Target, a bacterial nucleotidyltransferase family protein: MAIPPIQDDLREFLRLLGAKGARFLLVGGYAVNYYGYVRATGDMDVWVGPSAENAERVAAAIREFGFDVPELSPELFTDPDAVVRMGERPFRIEVLTTISGVAFDECYEKRVVEHLGDTEVPFISLDHLKTNKRAAGRPKDRADVHELSARRRRRTP

Starting binder: MSDVVRYRPTADGEVRSEEIDGVRVVVPLDDDLPPRLRYFVIANRDDEELADRVLERVRERARRRR

Here is the predicted structure of the unmutated complex.
Amino acid sequence: MAIPPIQDDLREFLRLLGAKGARFLLVGGYAVNYYGYVRATGDMDVWVGPSAENAERVAAAIREFGFDVPELSPELFTDPDAVVRMGERPFRIEVLTTISGVAFDECYEKRVVEHLGDTEVPFISLDHLKTNKRAAGRPKDRADVHELSARRRRRTP
Amino acid sequence: MSDVVRYRPTADGEVRSEEIDGVRVVVPLDDDLPPRLRYFVIANRDDEELADRVLERVRERARRRR
């Protein structure tokens, strides 16, 4: 599978997360694009592990990325209800601690890691992506599951 | 009156912070910031469409002022 193009500014955020030792996964539209259904996506959706230790690392990455603002605190990244969005399209990043139907540690264990140069790009697995989309259940999520299943990733043997 | 809080983003700009319907938007006052630094938004994950509407209102007001 070929990794979709990631804008340099967005790739820099992923590099910073890695440099801080943060655990994270790409989910949402970028993951859908990775598994072979290429479509326009508005955000890079980054799912972060919700431990207090990881939250500190995520906040440090965001601060170095350029948001040294009082609203940035590690507690945002242990809050299961909070979503942080940075920038504007086509450079918008969304950071979440919770997605429907799956648990972070299980998904992280099964992650699919790609490399863009020296930048690791960890994706949610295809199976977990489908589980997430089914649990979310919005029309766009059902459409994504349909398209990912309809492409028949040649898993025939 | 919306709260106005000044910040120093790392790009030497100033920002204003607003909260509308539970969505917090930090808006740069400096038009020279790259697009990746223009907004910092805190919302509830169940309110994605509300967060989009609030950001669009804030973006329109910021463009008119500048």

All structures and outcomes here are computed predictions, and none has been tested by experiment.

## Design 1

Q: What does Phe40Leu do to the starting binder, our first reference?

A: Computed binding goes up, and this becomes the reference. On the binder's fourth strand, phenylalanine touches a broad, mostly hydrophobic target patch including Phe67, Leu76 and Met86. Leucine keeps only target Phe67, so these contacts do not explain the gain.

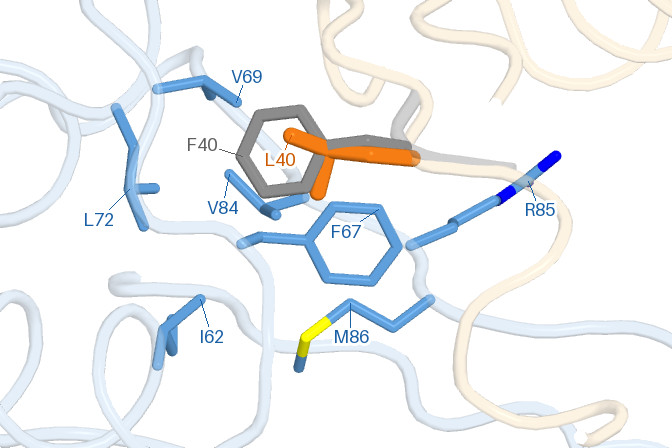
Phe40Leu near target Phe67, Val84 and Met86, with the old side chain gray, the new one orange and target residues blue. Each close-up shows one of several predicted models, with close polar atoms joined by dashes; the text counts only contacts that most of the models share.

## Design 2

Q: How do Val41Glu and Ala51Gln fare together?

A: Computed binding goes down sharply. In the reference, binder Val41 pairs its backbone with target Arg85, which Ala51 grazes from the binder's helix. The variant cannot be placed reliably, leaving the cause unclear.

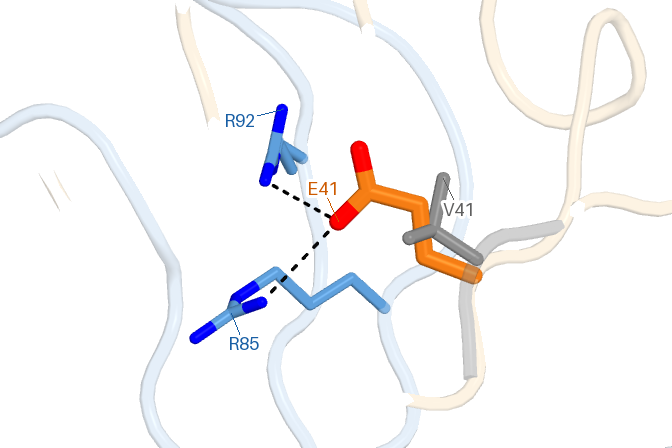
Val41Glu beside target Arg85 and Arg92.

## Design 3

Q: What follows from Asp12Ser with Arg59Gly?

A: Computed binding falls a long way. Binder loop residue Asp12 has no stable partner, and helix residue Arg59 only brushes target Glu88. Glycine may weaken the helix, but there is no trustworthy model of this complex to consult.

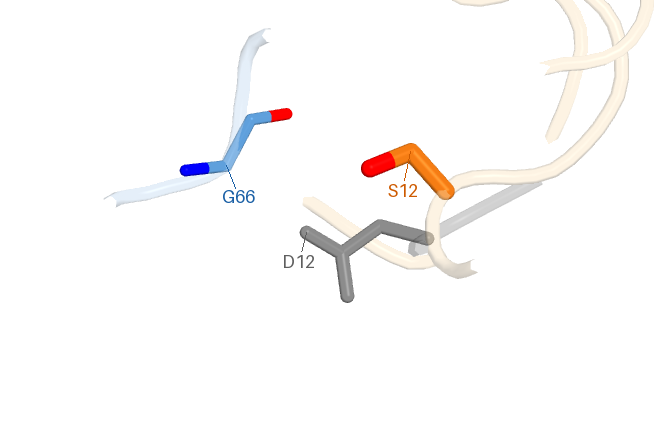
Asp12Ser near target Gly66, with the variant laid onto the reference pose.

## Design 4

Q: What if Val41Glu comes with Arg24Lys?

A: Computed binding goes down. Binder Glu41 adds a salt bridge to target Arg85, but on the third strand Lys24 loses arginine's contact with target Glu71, and the binder shifts. A new charge pair does not guarantee a net gain.

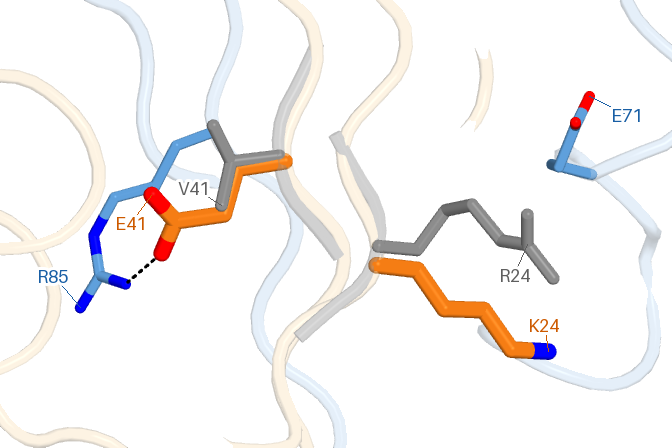
Val41Glu and Arg24Lys with target Arg85 and Glu71.

## Design 5

Q: What do Arg8Tyr and Asn44Arg bring?

A: Computed binding goes up, and both mutations join the reference. On the first strand, where Arg8 has no lasting contact, tyrosine lies against target Val69, Pro70 and Glu71 and hydrogen-bonds to the last. On the fourth, Arg44 replaces asparagine's faint contacts with a salt bridge to target Asp81. Either mutation, or both, could be responsible.

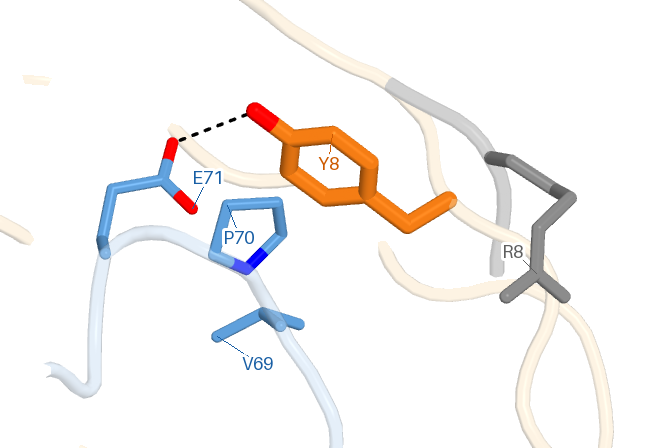
Arg8Tyr beside target Val69, Pro70 and Glu71.

## Design 6

Q: How does the reference respond to Leu37Glu and Arg45Ala?

A: Its computed binding drops. Binder loop residue Arg45 hydrogen-bonds to target Pro80, Asp81 and Thr98, whereas alanine keeps only the backbone bond to Asp81. Binder position 37 also trades a hydrophobic contact with target Phe65 for one with Gly66. Both losses plausibly matter.

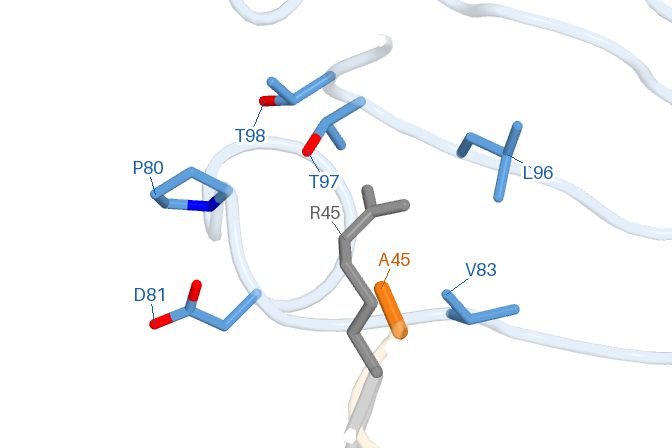
Arg45Ala near target Pro80, Asp81 and Thr98.

## Design 7

Q: What does Arg38Leu do alone?

A: It sends computed binding down. This binder loop arginine has no persistent partner in the reference, and leucine merely grazes target Gly87 and Glu88. The contacts offer no clear explanation.

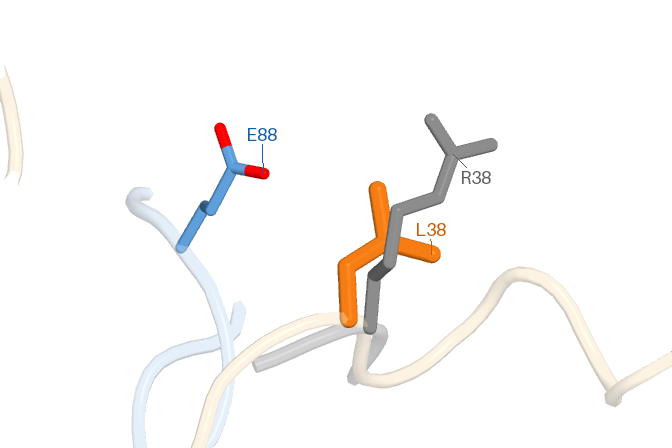
Arg38Leu near target Glu88.

## Design 8

Q: What happens with Tyr8Trp and Val41Gln?

A: Computed binding goes down. Tryptophan touches target Phe67 and Val69 but gives up tyrosine's contacts with Pro70 and Glu71, including the hydrogen bond. Binder Gln41 retains the backbone bond to target Arg85. Tyrosine's hydroxyl may matter, though the pair does not isolate it.

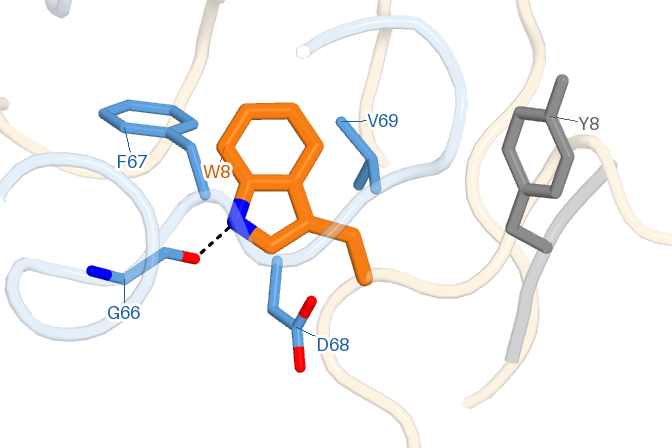
Tyr8Trp near target Phe67 and Val69, with the old binder laid onto the new pose.

## Design 9

Q: Where do Arg38Pro and Asp52Asn lead?

A: Computed binding stays about level, so neither is kept. Neutralizing binder helix residue Asp52 exchanges salt bridges to target Arg85 and Arg92 for a hydrogen bond to Arg85. New packing may compensate: binder Pro38 meets target Gly87, and binder Leu37 reaches target Met86, Gly87 and Ile93.

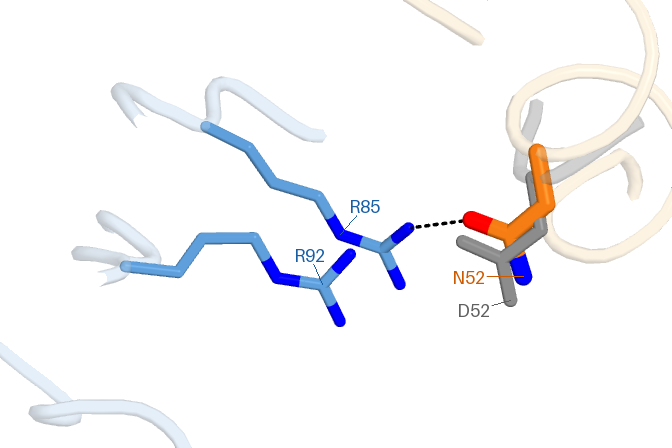
Asp52Asn beside target Arg85 and Arg92.

## Design 10

Q: What is the effect of Asp12Arg with Arg36Pro?

A: Computed binding goes up, making this the reference. Binder loop position 36 loses its salt bridge to target Asp9, but proline nestles against target Asp9, Leu10, Phe65 and Phe91 and forms a backbone bond with Gly87. Its compact ring seems suited to this largely hydrophobic patch. Binder Arg12 adds a hydrogen bond to the backbone of target Phe65, so the credit cannot be separated.

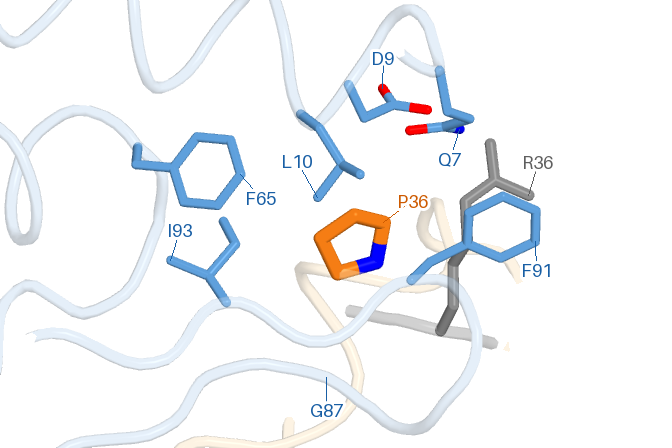
Arg36Pro among target Asp9, Leu10, Phe65 and Phe91, with the old binder laid onto the new pose.

## Design 11

Q: How do Thr10Lys and Ala43Leu compare with the reference?

A: They lower computed binding. Binder loop position 10 stays marginal. On the fourth strand, Leu43 keeps its backbone bond to target Val83 and adds packing against Val83 and Arg85, yet binder Tyr8 loses its hydrogen bond and much of its packing. The extra bulk may disturb the fit elsewhere.

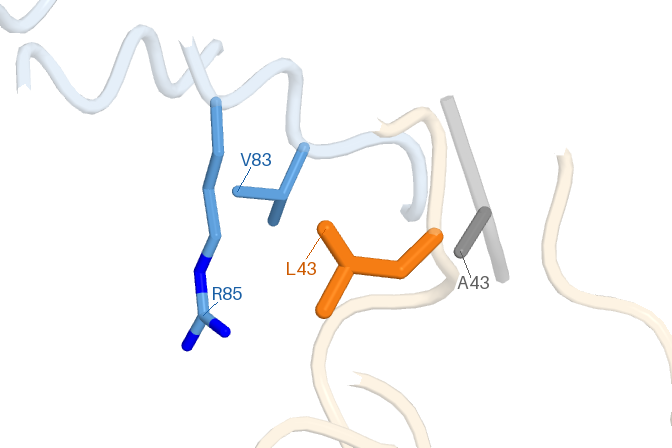
Ala43Leu beside target Val83 and Arg85.

## Design 12

Q: What about Ile42Phe and Arg44Leu, both on the fourth strand?

A: Computed binding goes down. Phenylalanine keeps isoleucine's contacts with target Glu71 and Leu76 and adds Val84. Leucine, however, cannot replace arginine's salt bridges to target Asp79 and Asp81, a loss that may outweigh the added packing.

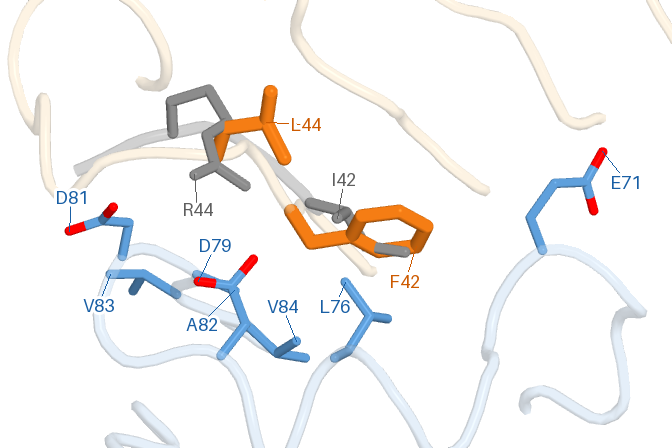
Ile42Phe and Arg44Leu near target Leu76, Asp79, Asp81 and Val84.

## Design 13

Q: What comes of Pro28Leu with Leu37His?

A: Computed binding is essentially unchanged, and the reference stands. Either residue at binder position 28 touches target Phe67. Binder His37 keeps contact with target Phe65 and hydrogen-bonds to its backbone and to Asp9. Losing the salt bridge between binder Arg24 and target Glu71 may offset this.

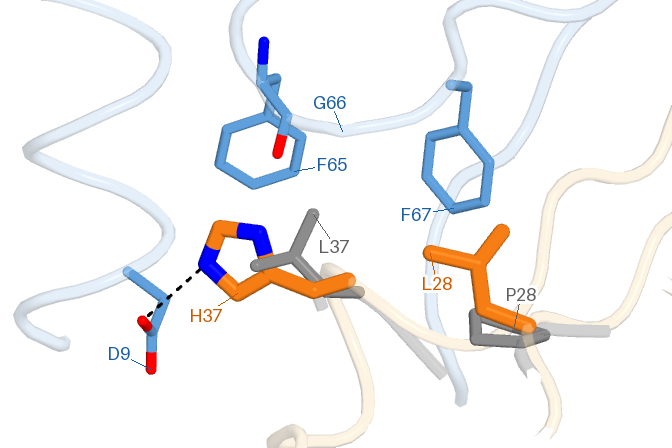
Leu37His and Pro28Leu with target Asp9, Phe65 and Phe67.

## Design 14

Q: How do Val41Asp and Arg59His perform?

A: Computed binding holds roughly steady, and neither is carried forward. Binder Asp41 gains a salt bridge to target Arg85, while His59 replaces a salt bridge to target Glu88 with a hydrogen bond and packing. Binder Glu48 loses its own bridge to target Arg85, so the changes may cancel.

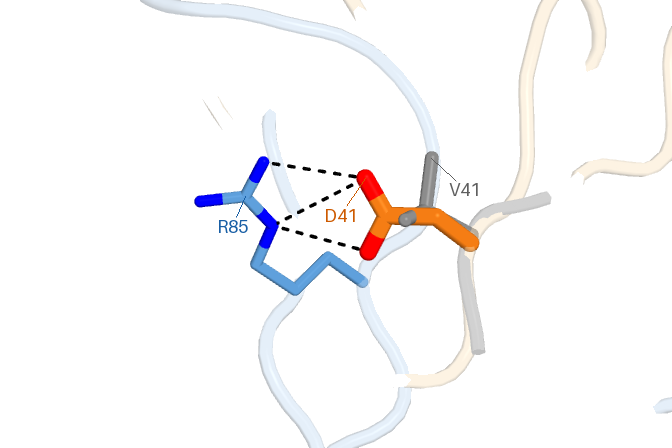
Val41Asp beside target Arg85.

## Design 15

Q: What results from Pro36Asp and Arg44Ser?

A: Computed binding goes down. Binder Asp36 still touches target Phe91 but leaves Asp9, Leu10 and Phe65, and puts a negative charge near target Glu88. Binder Ser44 loses the salt bridges to target Asp79 and Asp81. Both look like poorer chemical matches.

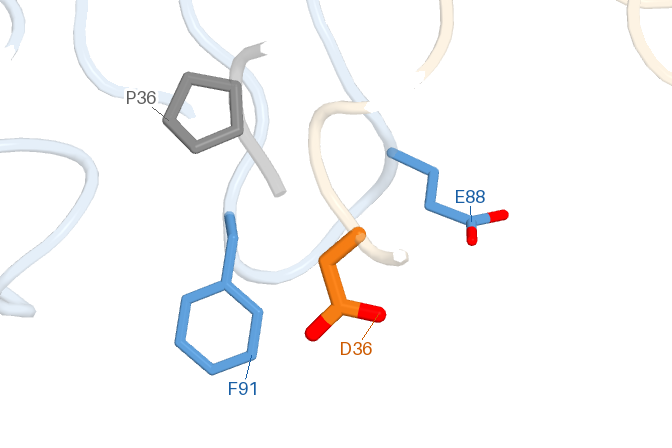
Pro36Asp near target Glu88 and Phe91, with the old binder laid onto the new pose.

## Design 16

Q: What if Tyr8Arg accompanies Ala43Trp?

A: Computed binding drops steeply. Arginine abandons tyrosine's site on target Val69, Pro70 and Glu71 for Glu64. Tryptophan lies against target Val83 and Arg85, and the binder shifts, losing contacts made by its Arg12 and Arg24. Bulk at position 43 is again a suspect, alongside the missing tyrosine.

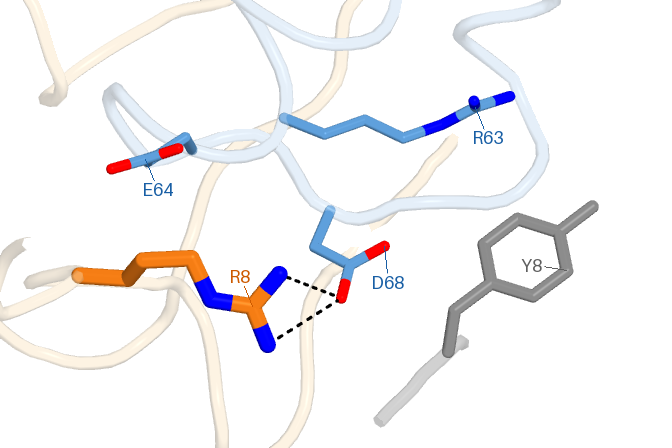
Tyr8Arg near target Arg63, Glu64 and Asp68, with the old binder laid onto the new pose.

## Design 17

Q: What do the loop mutations Pro35Ser and Tyr39Glu do?

A: They take computed binding down. Serine swaps proline's contact with target Phe91 for a hydrogen bond to Asp9. Glutamate retains the backbone bond to target Gly87 but loses tyrosine's packing against Glu88. Small or acidic side chains may be poor substitutes for these rings.

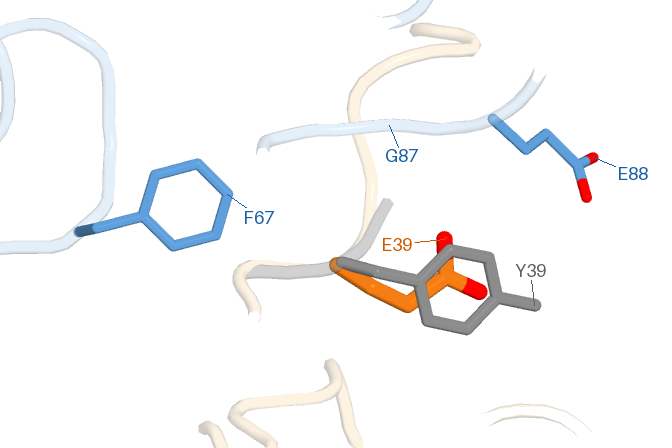
Tyr39Glu near target Phe67, Gly87 and Glu88.

## Design 18

Q: How does Leu37Arg with Val41Ala turn out?

A: Computed binding goes down. Arginine stays against target Phe65, bonds to its backbone and forms a salt bridge with target Asp9. Alanine preserves the backbone bond to target Arg85. These contacts do not explain the decline, though alanine generally favors strands less than valine does.

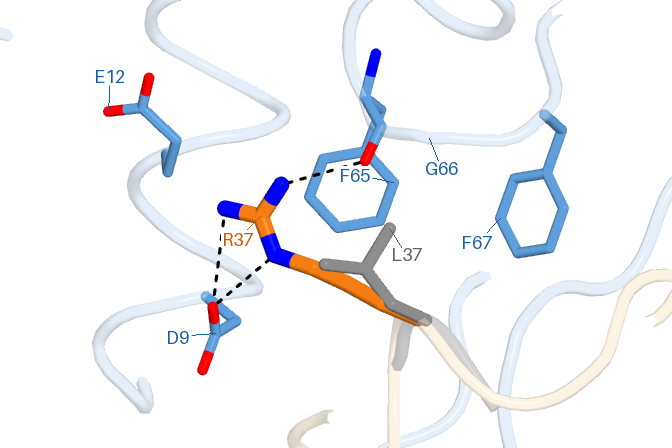
Leu37Arg near target Asp9 and Phe65.

## Design 19

Q: What happens with Pro36Arg and Arg59Pro?

A: Computed binding goes far down. Binder Arg36 regains its salt bridge to target Asp9 but loses proline's contacts with target Leu10, Gly87 and Phe91. Binder Pro59 forfeits the bridge to target Glu88 and may also distort the helix, since proline has no backbone NH to donate.

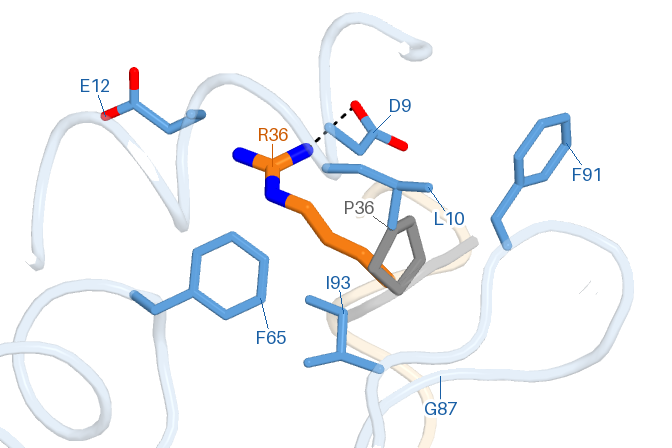
Pro36Arg among target Asp9, Leu10, Phe65 and Phe91.

## What the target wants

Design 10 is the best overall, carrying Phe40Leu, Arg8Tyr, Asn44Arg, Asp12Arg and Arg36Pro. Its computed binding is far above the starting binder's, and its interface is predicted with confidence.

Final binder: MSDVVRYYPTARGEVRSEEIDGVRVVVPLDDDLPPPLRYLVIARRDDEELADRVLERVRERARRRR

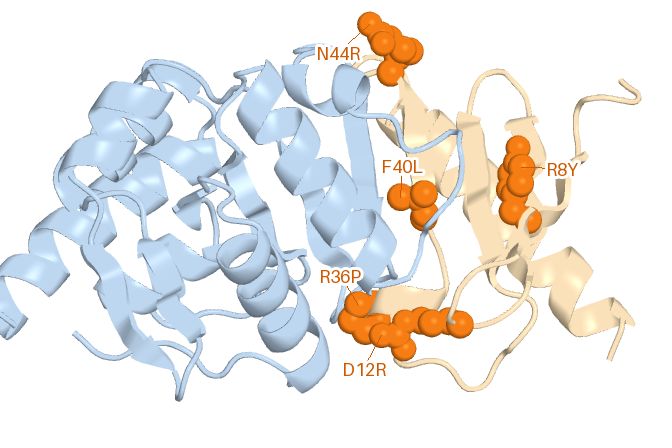
The final complex, with the target pale blue, the binder pale orange and side chains that differ from the start as orange spheres.

The predictions favor a binder whose backbone at positions 39, 41, 43 and 45 pairs with target Gly87, Arg85, Val83 and Asp81. Along this stretch they prefer leucine to phenylalanine at 40, the only gain traced to a single mutation, and the best design keeps valine at 41 and a small alanine at 43.

Around that strand, they favor rings: binder Tyr8 against target Val69, Pro70 and Glu71, and binder Pro35 and Pro36 at the hydrophobic patch around target Phe91. Polar contacts complete the modelled interface. Binder Arg44 meets target Asp79 and Asp81, Arg24 meets target Glu71, Arg59 meets target Glu88, and Asp52 meets target Arg85 and Arg92, while binder Arg12 and Arg45 hydrogen-bond to the target's backbone.

The predictions argue against leucine at binder position 38. Less certainly, because these mutations come in pairs, they also disfavor bulk at 43, charge at 36, replacing Tyr8, Arg44 or Arg45, and glycine or proline at helix position 59.